User: The target is a bacterial DUF3135 domain-containing protein, with this sequence: MQPHTKRQFSPDELSERARRHAMKSRENLQVASRLLELFPQILRSLKKSVSGKGARADREALIHPEYQSKVDQYIQVLGEGLEARIQFETHRMMLQAMQSQNAFHRVLQQKRFSNNPLK
The starting binder is a nanobody, numbered sequentially along its chain: QVQLVESGGGLVQTGDSLRLSCAASGRTFSVFNMGWFRQAPGKERELVAAISEKGDKTYYADFAKGRFTISRDNAKNMLYLRMSSLKPEDTAVYYCAASLGYDITPKEEEYEYWGQGTQVTVSS

Model: Every structure and binding verdict here is a prediction drawn from a modeled interface, not a measurement.

User: The binder's Gly101, in CDR3, only grazes the target's Lys70. Is the glycine 101 to aspartate mutant predicted to bind worse?

Model: Yes, worse. It finds no reliable pose. Aspartate could in principle pair with lysine, but this spot may lack room for a side chain or need glycine's flexibility.

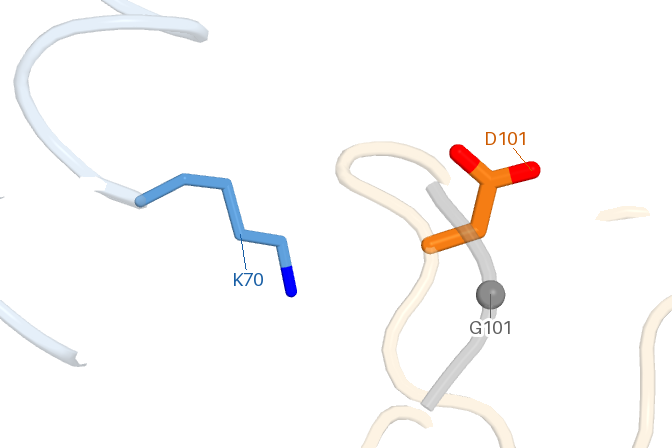
Glycine 101 to aspartate near target Lys70, with the old side chain gray, the new one orange and target residues blue. In every panel, a dashed line is a polar contact in that particular model; the text goes by what most predictions agree on, which may be fewer bonds.

User: Glu53, in CDR2, hydrogen-bonds to the target's Gln73. Does changing glutamate 53 to leucine weaken or strengthen predicted binding?

Model: It weakens it, leaving the placement uncertain. Leucine's side chain cannot hydrogen-bond, so it probably suits this polar neighbor poorly.

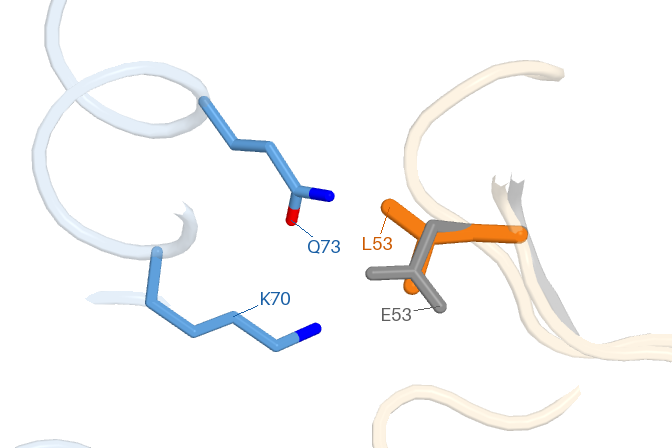
Glutamate 53 to leucine, overlaid on the earlier pose, with target Lys70 and Gln73.

User: Glu108, in CDR3, has no lasting target contact. How does glutamate 108 to alanine affect modeled recognition?

Model: Recognition looks essentially the same. Alanine makes no steady contact either, so this charge seems dispensable. The starting binder remains the best design so far.

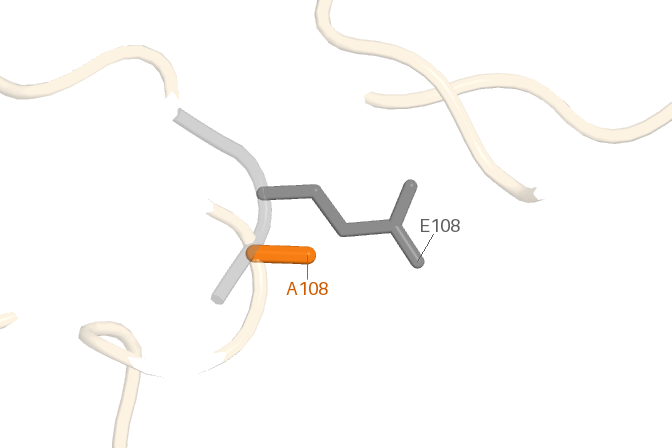
Glutamate 108 to alanine, with no target residue close enough to draw.

User: The binder's Val31, in CDR1, rests against the target's Gln73. Is valine 31 to alanine expected to bind worse?

Model: Yes, worse, with no dependable pose. Losing two methyl groups probably removes packing that seats the loop.

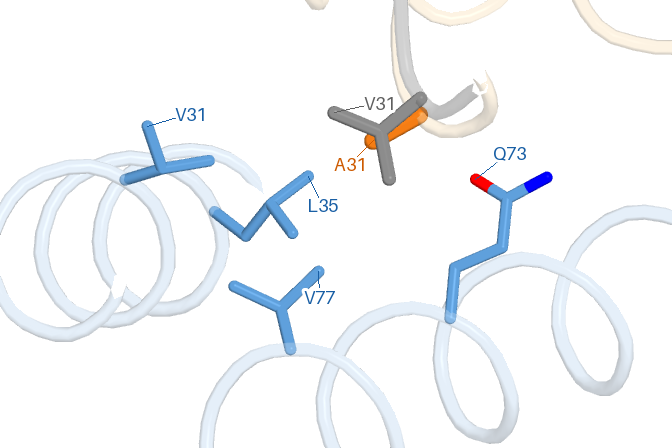
Binder valine 31 to alanine, with target Val31, Leu35, Gln73 and Val77.

User: Thr28, in CDR1, hydrogen-bonds to the target's Glu27 and packs against that residue and target Val31. Does threonine 28 to tyrosine weaken or strengthen predicted binding?

Model: It weakens it, and no convincing pose emerges. Tyrosine keeps a hydroxyl, but on a large ring that may not fit where compact threonine does.

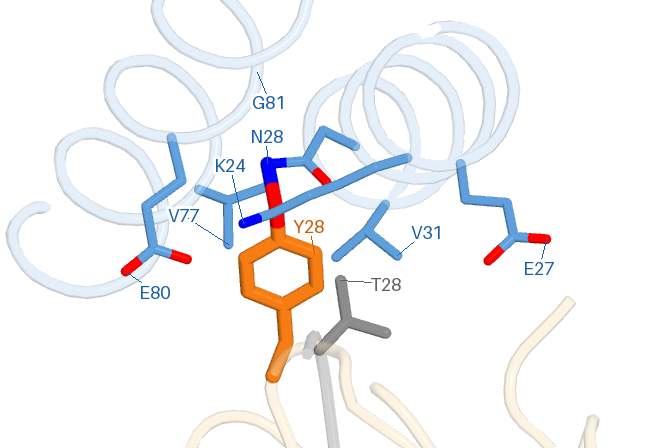
Threonine 28 to tyrosine, with target residues including Glu27, Asn28 and Val31.

User: Arg27, in CDR1, lies against the target's Lys24, positive beside positive. What does arginine 27 to lysine do to modeled recognition?

Model: It stays about level, and the change is not kept. Lysine still leans on Lys24 and is still positive, so the chemistry differs little.

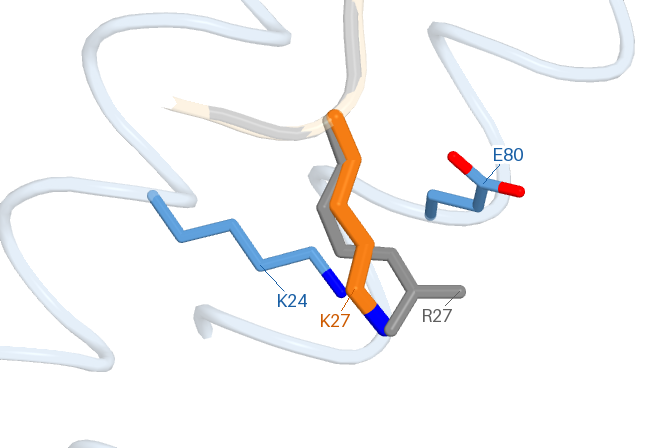
Arginine 27 to lysine, with target Lys24 and Glu80.

User: Glu112, in CDR3, forms a salt bridge with the target's Arg34. Is glutamate 112 to glutamine predicted to bind worse?

Model: No, about equally. Glutamine only brushes Arg34, while binder Phe32 gains packing on target Val31. Either the bridge contributes little or the new packing offsets its loss. Glutamate stays.

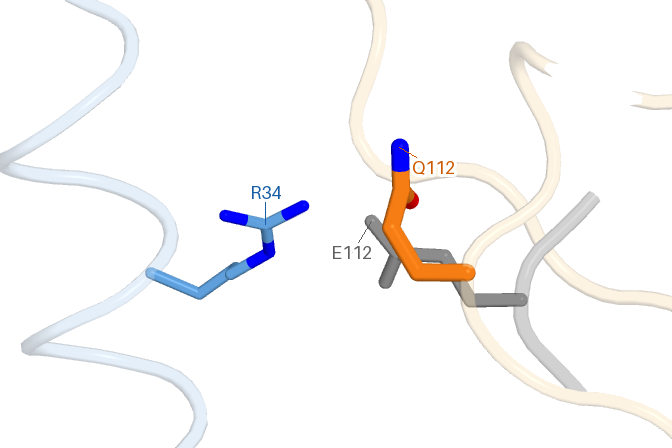
Glutamate 112 to glutamine, with target Arg34.

User: Back to the binder's Val31, which touches target Gln73. Does valine 31 to asparagine weaken or strengthen computed binding?

Model: It weakens it, with no settled pose. Asparagine is near valine's size but polar. Together with alanine, it suggests this position needs both bulk and nonpolar character.

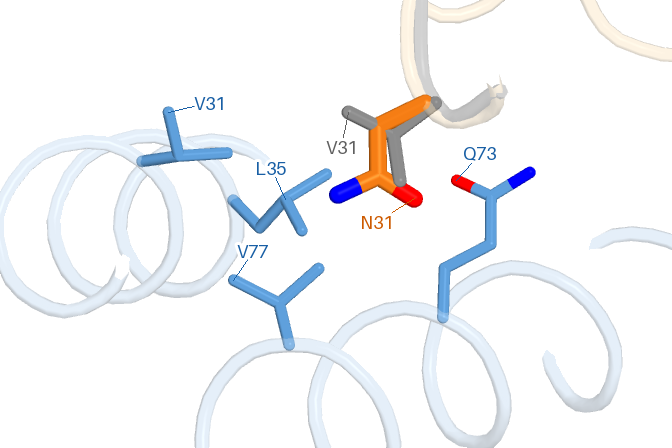
Binder valine 31 to asparagine, overlaid on the earlier pose, with target Val31, Leu35, Gln73 and Val77.

User: Tyr102, in CDR3, packs against the target's Ile42 and Glu66. How does tyrosine 102 to glutamate affect predicted recognition?

Model: Recognition suffers, and the binder cannot be placed reliably. A negative charge is probably unwelcome between hydrophobic Ile42 and acidic Glu66.

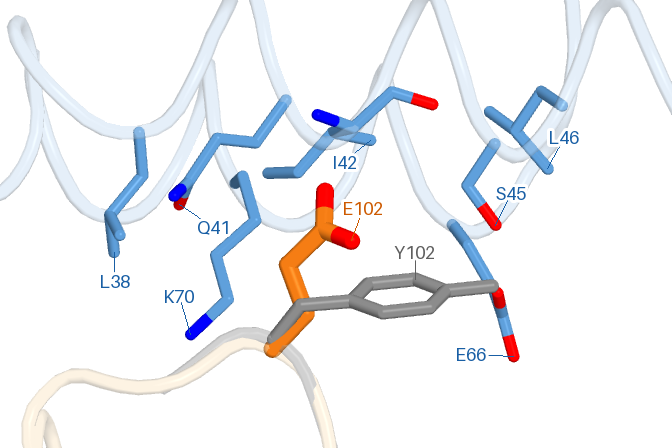
Tyrosine 102 to glutamate, overlaid on the earlier pose, with target residues including Ile42, Leu46 and Glu66.

User: At that same contact with Ile42 and Glu66, is tyrosine 102 to leucine expected to bind worse?

Model: No, better. Leucine keeps both contacts and adds target Leu46, suggesting that a branched, nonpolar side chain fits this helical patch more snugly. Binder Gln1 also gains a backbone hydrogen bond with target Gln30, and binder Phe32 packs on target Val31. This becomes the best design so far.

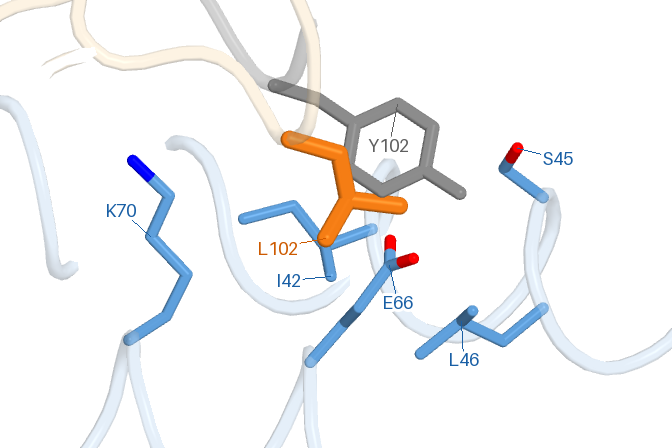
Tyrosine 102 to leucine, with target residues including Ile42, Leu46 and Glu66.

User: With Leu102 in place, Gly101 makes a backbone hydrogen bond to the target's Lys70. Does glycine 101 to aspartate weaken or strengthen predicted binding here?

Model: It weakens it again, with no trustworthy pose. The backbone seems to do the work here, and a side chain may obstruct its approach.

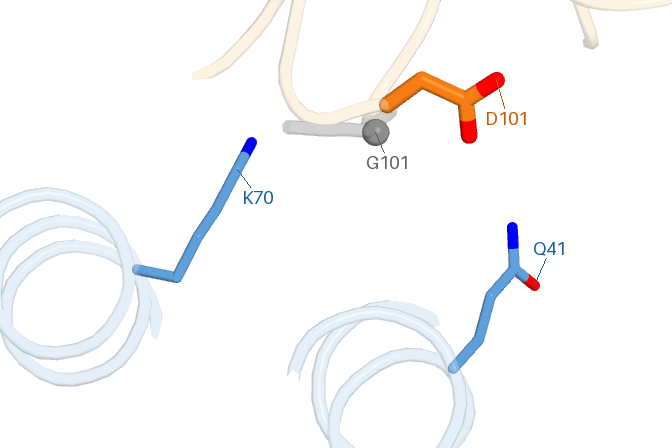
Glycine 101 to aspartate, with target Gln41 and Lys70.

User: Lys57, in CDR2, makes no consistent target contact. What is the modeled effect of lysine 57 to glutamine on recognition?

Model: Recognition suffers. Glutamine makes no steady contact either, yet binder Glu53 loses its hydrogen bond to target Gln73, and binder Leu102 loses touch with target Glu66. The effect looks indirect, and the contacts do not reveal its cause.

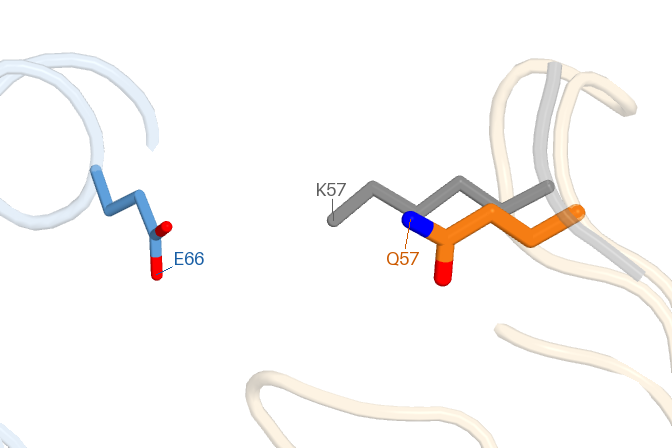
Lysine 57 to glutamine, with target Glu66.

User: Leu100, in CDR3, packs against the target's Val31, Arg34 and Leu35 and makes a backbone hydrogen bond to its Lys70. Is leucine 100 to phenylalanine predicted to bind worse?

Model: Yes, worse. The ring keeps Arg34 and Leu35 and reaches target Leu38, but loses Val31 and the Lys70 bond. The pose shifts: binder Val2 and Thr28 lose packing and a hydrogen bond, respectively, with target Glu27, despite new contacts nearby. The larger ring probably pushes the binder out of register.

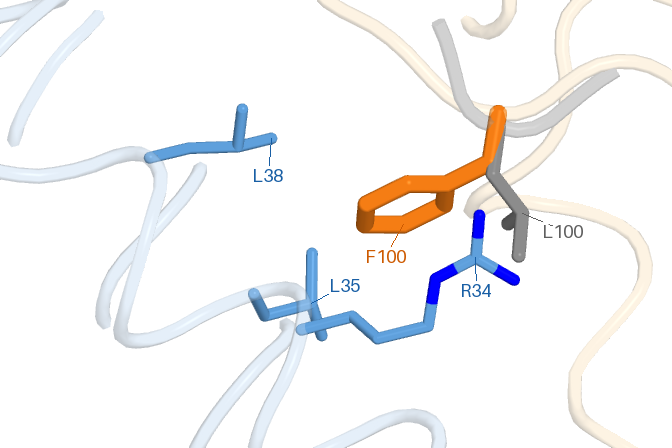
Leucine 100 to phenylalanine, the old binder overlaid on the new pose, with target Arg34, Leu35 and Leu38.

User: Starting from those same Leu100 contacts, does leucine 100 to tyrosine weaken or strengthen predicted binding?

Model: It weakens it greatly, and no credible pose remains. Tyrosine likely shares phenylalanine's shape problem while adding a hydroxyl to a largely nonpolar patch.

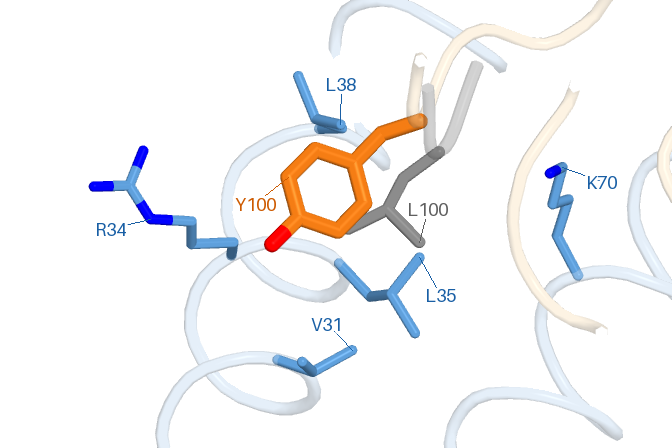
Leucine 100 to tyrosine, with target Val31, Arg34, Leu35, Leu38 and Lys70.

User: Arg27 still sits against the target's like-charged Lys24. How does arginine 27 to tyrosine affect modeled recognition?

Model: Recognition improves. Tyrosine packs against target Met23, Lys24 and Glu27, and both it and binder Thr28 form backbone hydrogen bonds with Glu27. The binder's Gln1 and Phe32 contacts lapse. Unlike lysine, the neutral ring removes the like charge and offers a broad surface, either of which may help. With Leu102 retained, this is the best design so far.

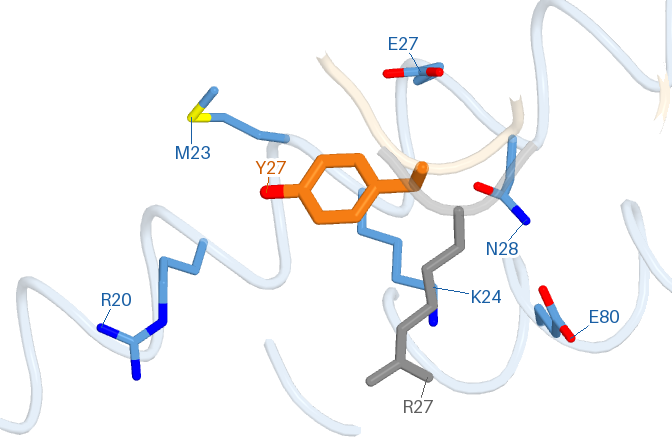
Arginine 27 to tyrosine, with target residues including Met23, Lys24 and Glu27.

User: Asp103, in CDR3, has no stable target contact. Is aspartate 103 to arginine expected to bind worse?

Model: No, better. Arginine forms a salt bridge with target Glu66, probably because it has the reach and charge that aspartate lacks. Elsewhere, binder Val2, Ser25 and Thr28 gain hydrogen bonds with target Gln30, Glu27 and Asn28, respectively. Tyr27 leaves Met23 and Lys24, and Thr28 loses its backbone bond with Glu27. Arg103 joins the best design so far.

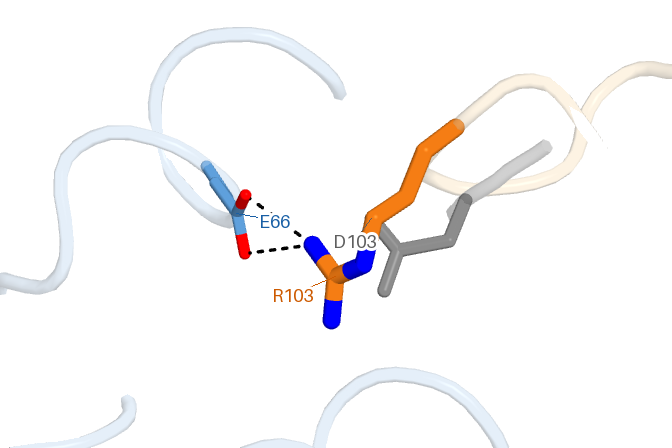
Aspartate 103 to arginine, with target Glu66.

User: Thr28 now hydrogen-bonds to the target's Asn28 and Glu80 and packs against its Gln76, Val77 and Glu80. Does threonine 28 to arginine weaken or strengthen predicted binding?

Model: It weakens it sharply. Arginine forms a salt bridge with Glu80 and touches Asn28, Gln76 and Val77, but threonine's hydrogen bonds disappear. So do the binder's Val2 and Ser25 bonds and Tyr27's packing on target Glu27. As with tyrosine, a bulky side chain here probably dislodges the loop.

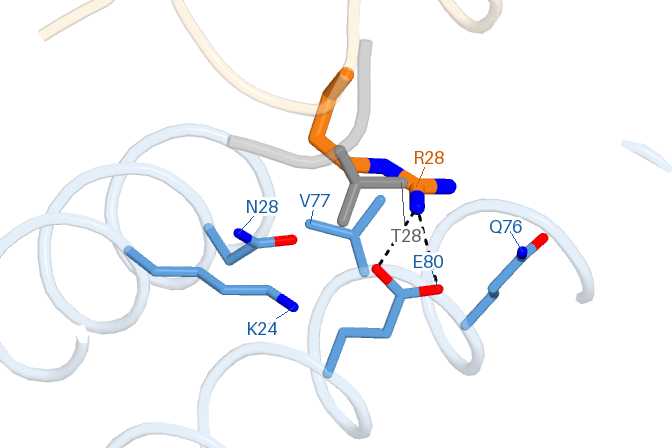
Threonine 28 to arginine, with target residues including Asn28, Gln76, Val77 and Glu80.

User: Leu100 still contacts the target's Val31, Arg34, Leu35 and Lys70. What does leucine 100 to serine do to predicted recognition?

Model: Recognition suffers badly, with no well-defined pose. Small, polar serine probably leaves the patch unfilled. Since both rings also fare worse, the site seems to need leucine's size and shape.

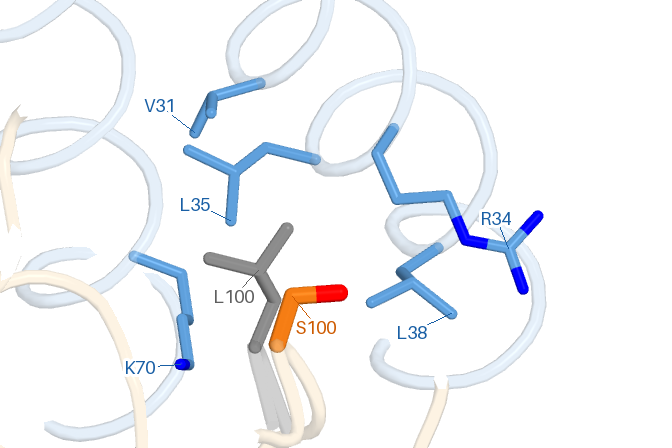
Leucine 100 to serine, with target Val31, Arg34, Leu35, Leu38 and Lys70.

User: Which design comes out best overall?

Model: The one combining tyrosine 102 to leucine, arginine 27 to tyrosine and aspartate 103 to arginine. It is predicted to bind far better than the start, with moderate confidence in its interface. Its sequence is: QVQLVESGGGLVQTGDSLRLSCAASGYTFSVFNMGWFRQAPGKERELVAAISEKGDKTYYADFAKGRFTISRDNAKNMLYLRMSSLKPEDTAVYYCAASLGLRITPKEEEYEYWGQGTQVTVSS

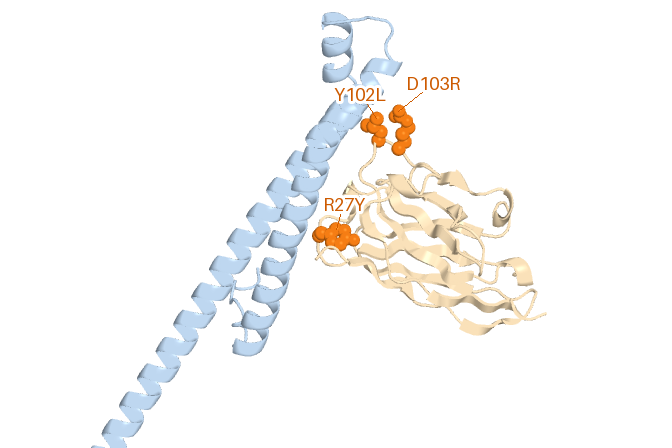
The final complex, target pale blue and binder pale orange, with side chains that differ from the start as orange spheres.

User: What does this target want from a binder?

Model: In CDR3, the predictions favor Leu100 against target Val31, Arg34 and Leu35, Gly101 with its backbone at target Lys70, Leu102 against target Ile42 and Leu46, and positive Arg103 opposite target Glu66. In CDR1, they favor neutral, aromatic Tyr27 by target Glu27, compact Thr28 hydrogen-bonding to target Asn28 and Glu80, and nonpolar Val31 against target Gln73 and Val77.

On the binder, they favor keeping Glu53 and Lys57, while Glu108 and Glu112 each tolerate the neutral replacement tried. They count against rings or serine at 100, acids at 101 or 102, bulk at 28, and a smaller or polar side chain at 31. A new salt bridge looks worthwhile only when the surrounding fit survives.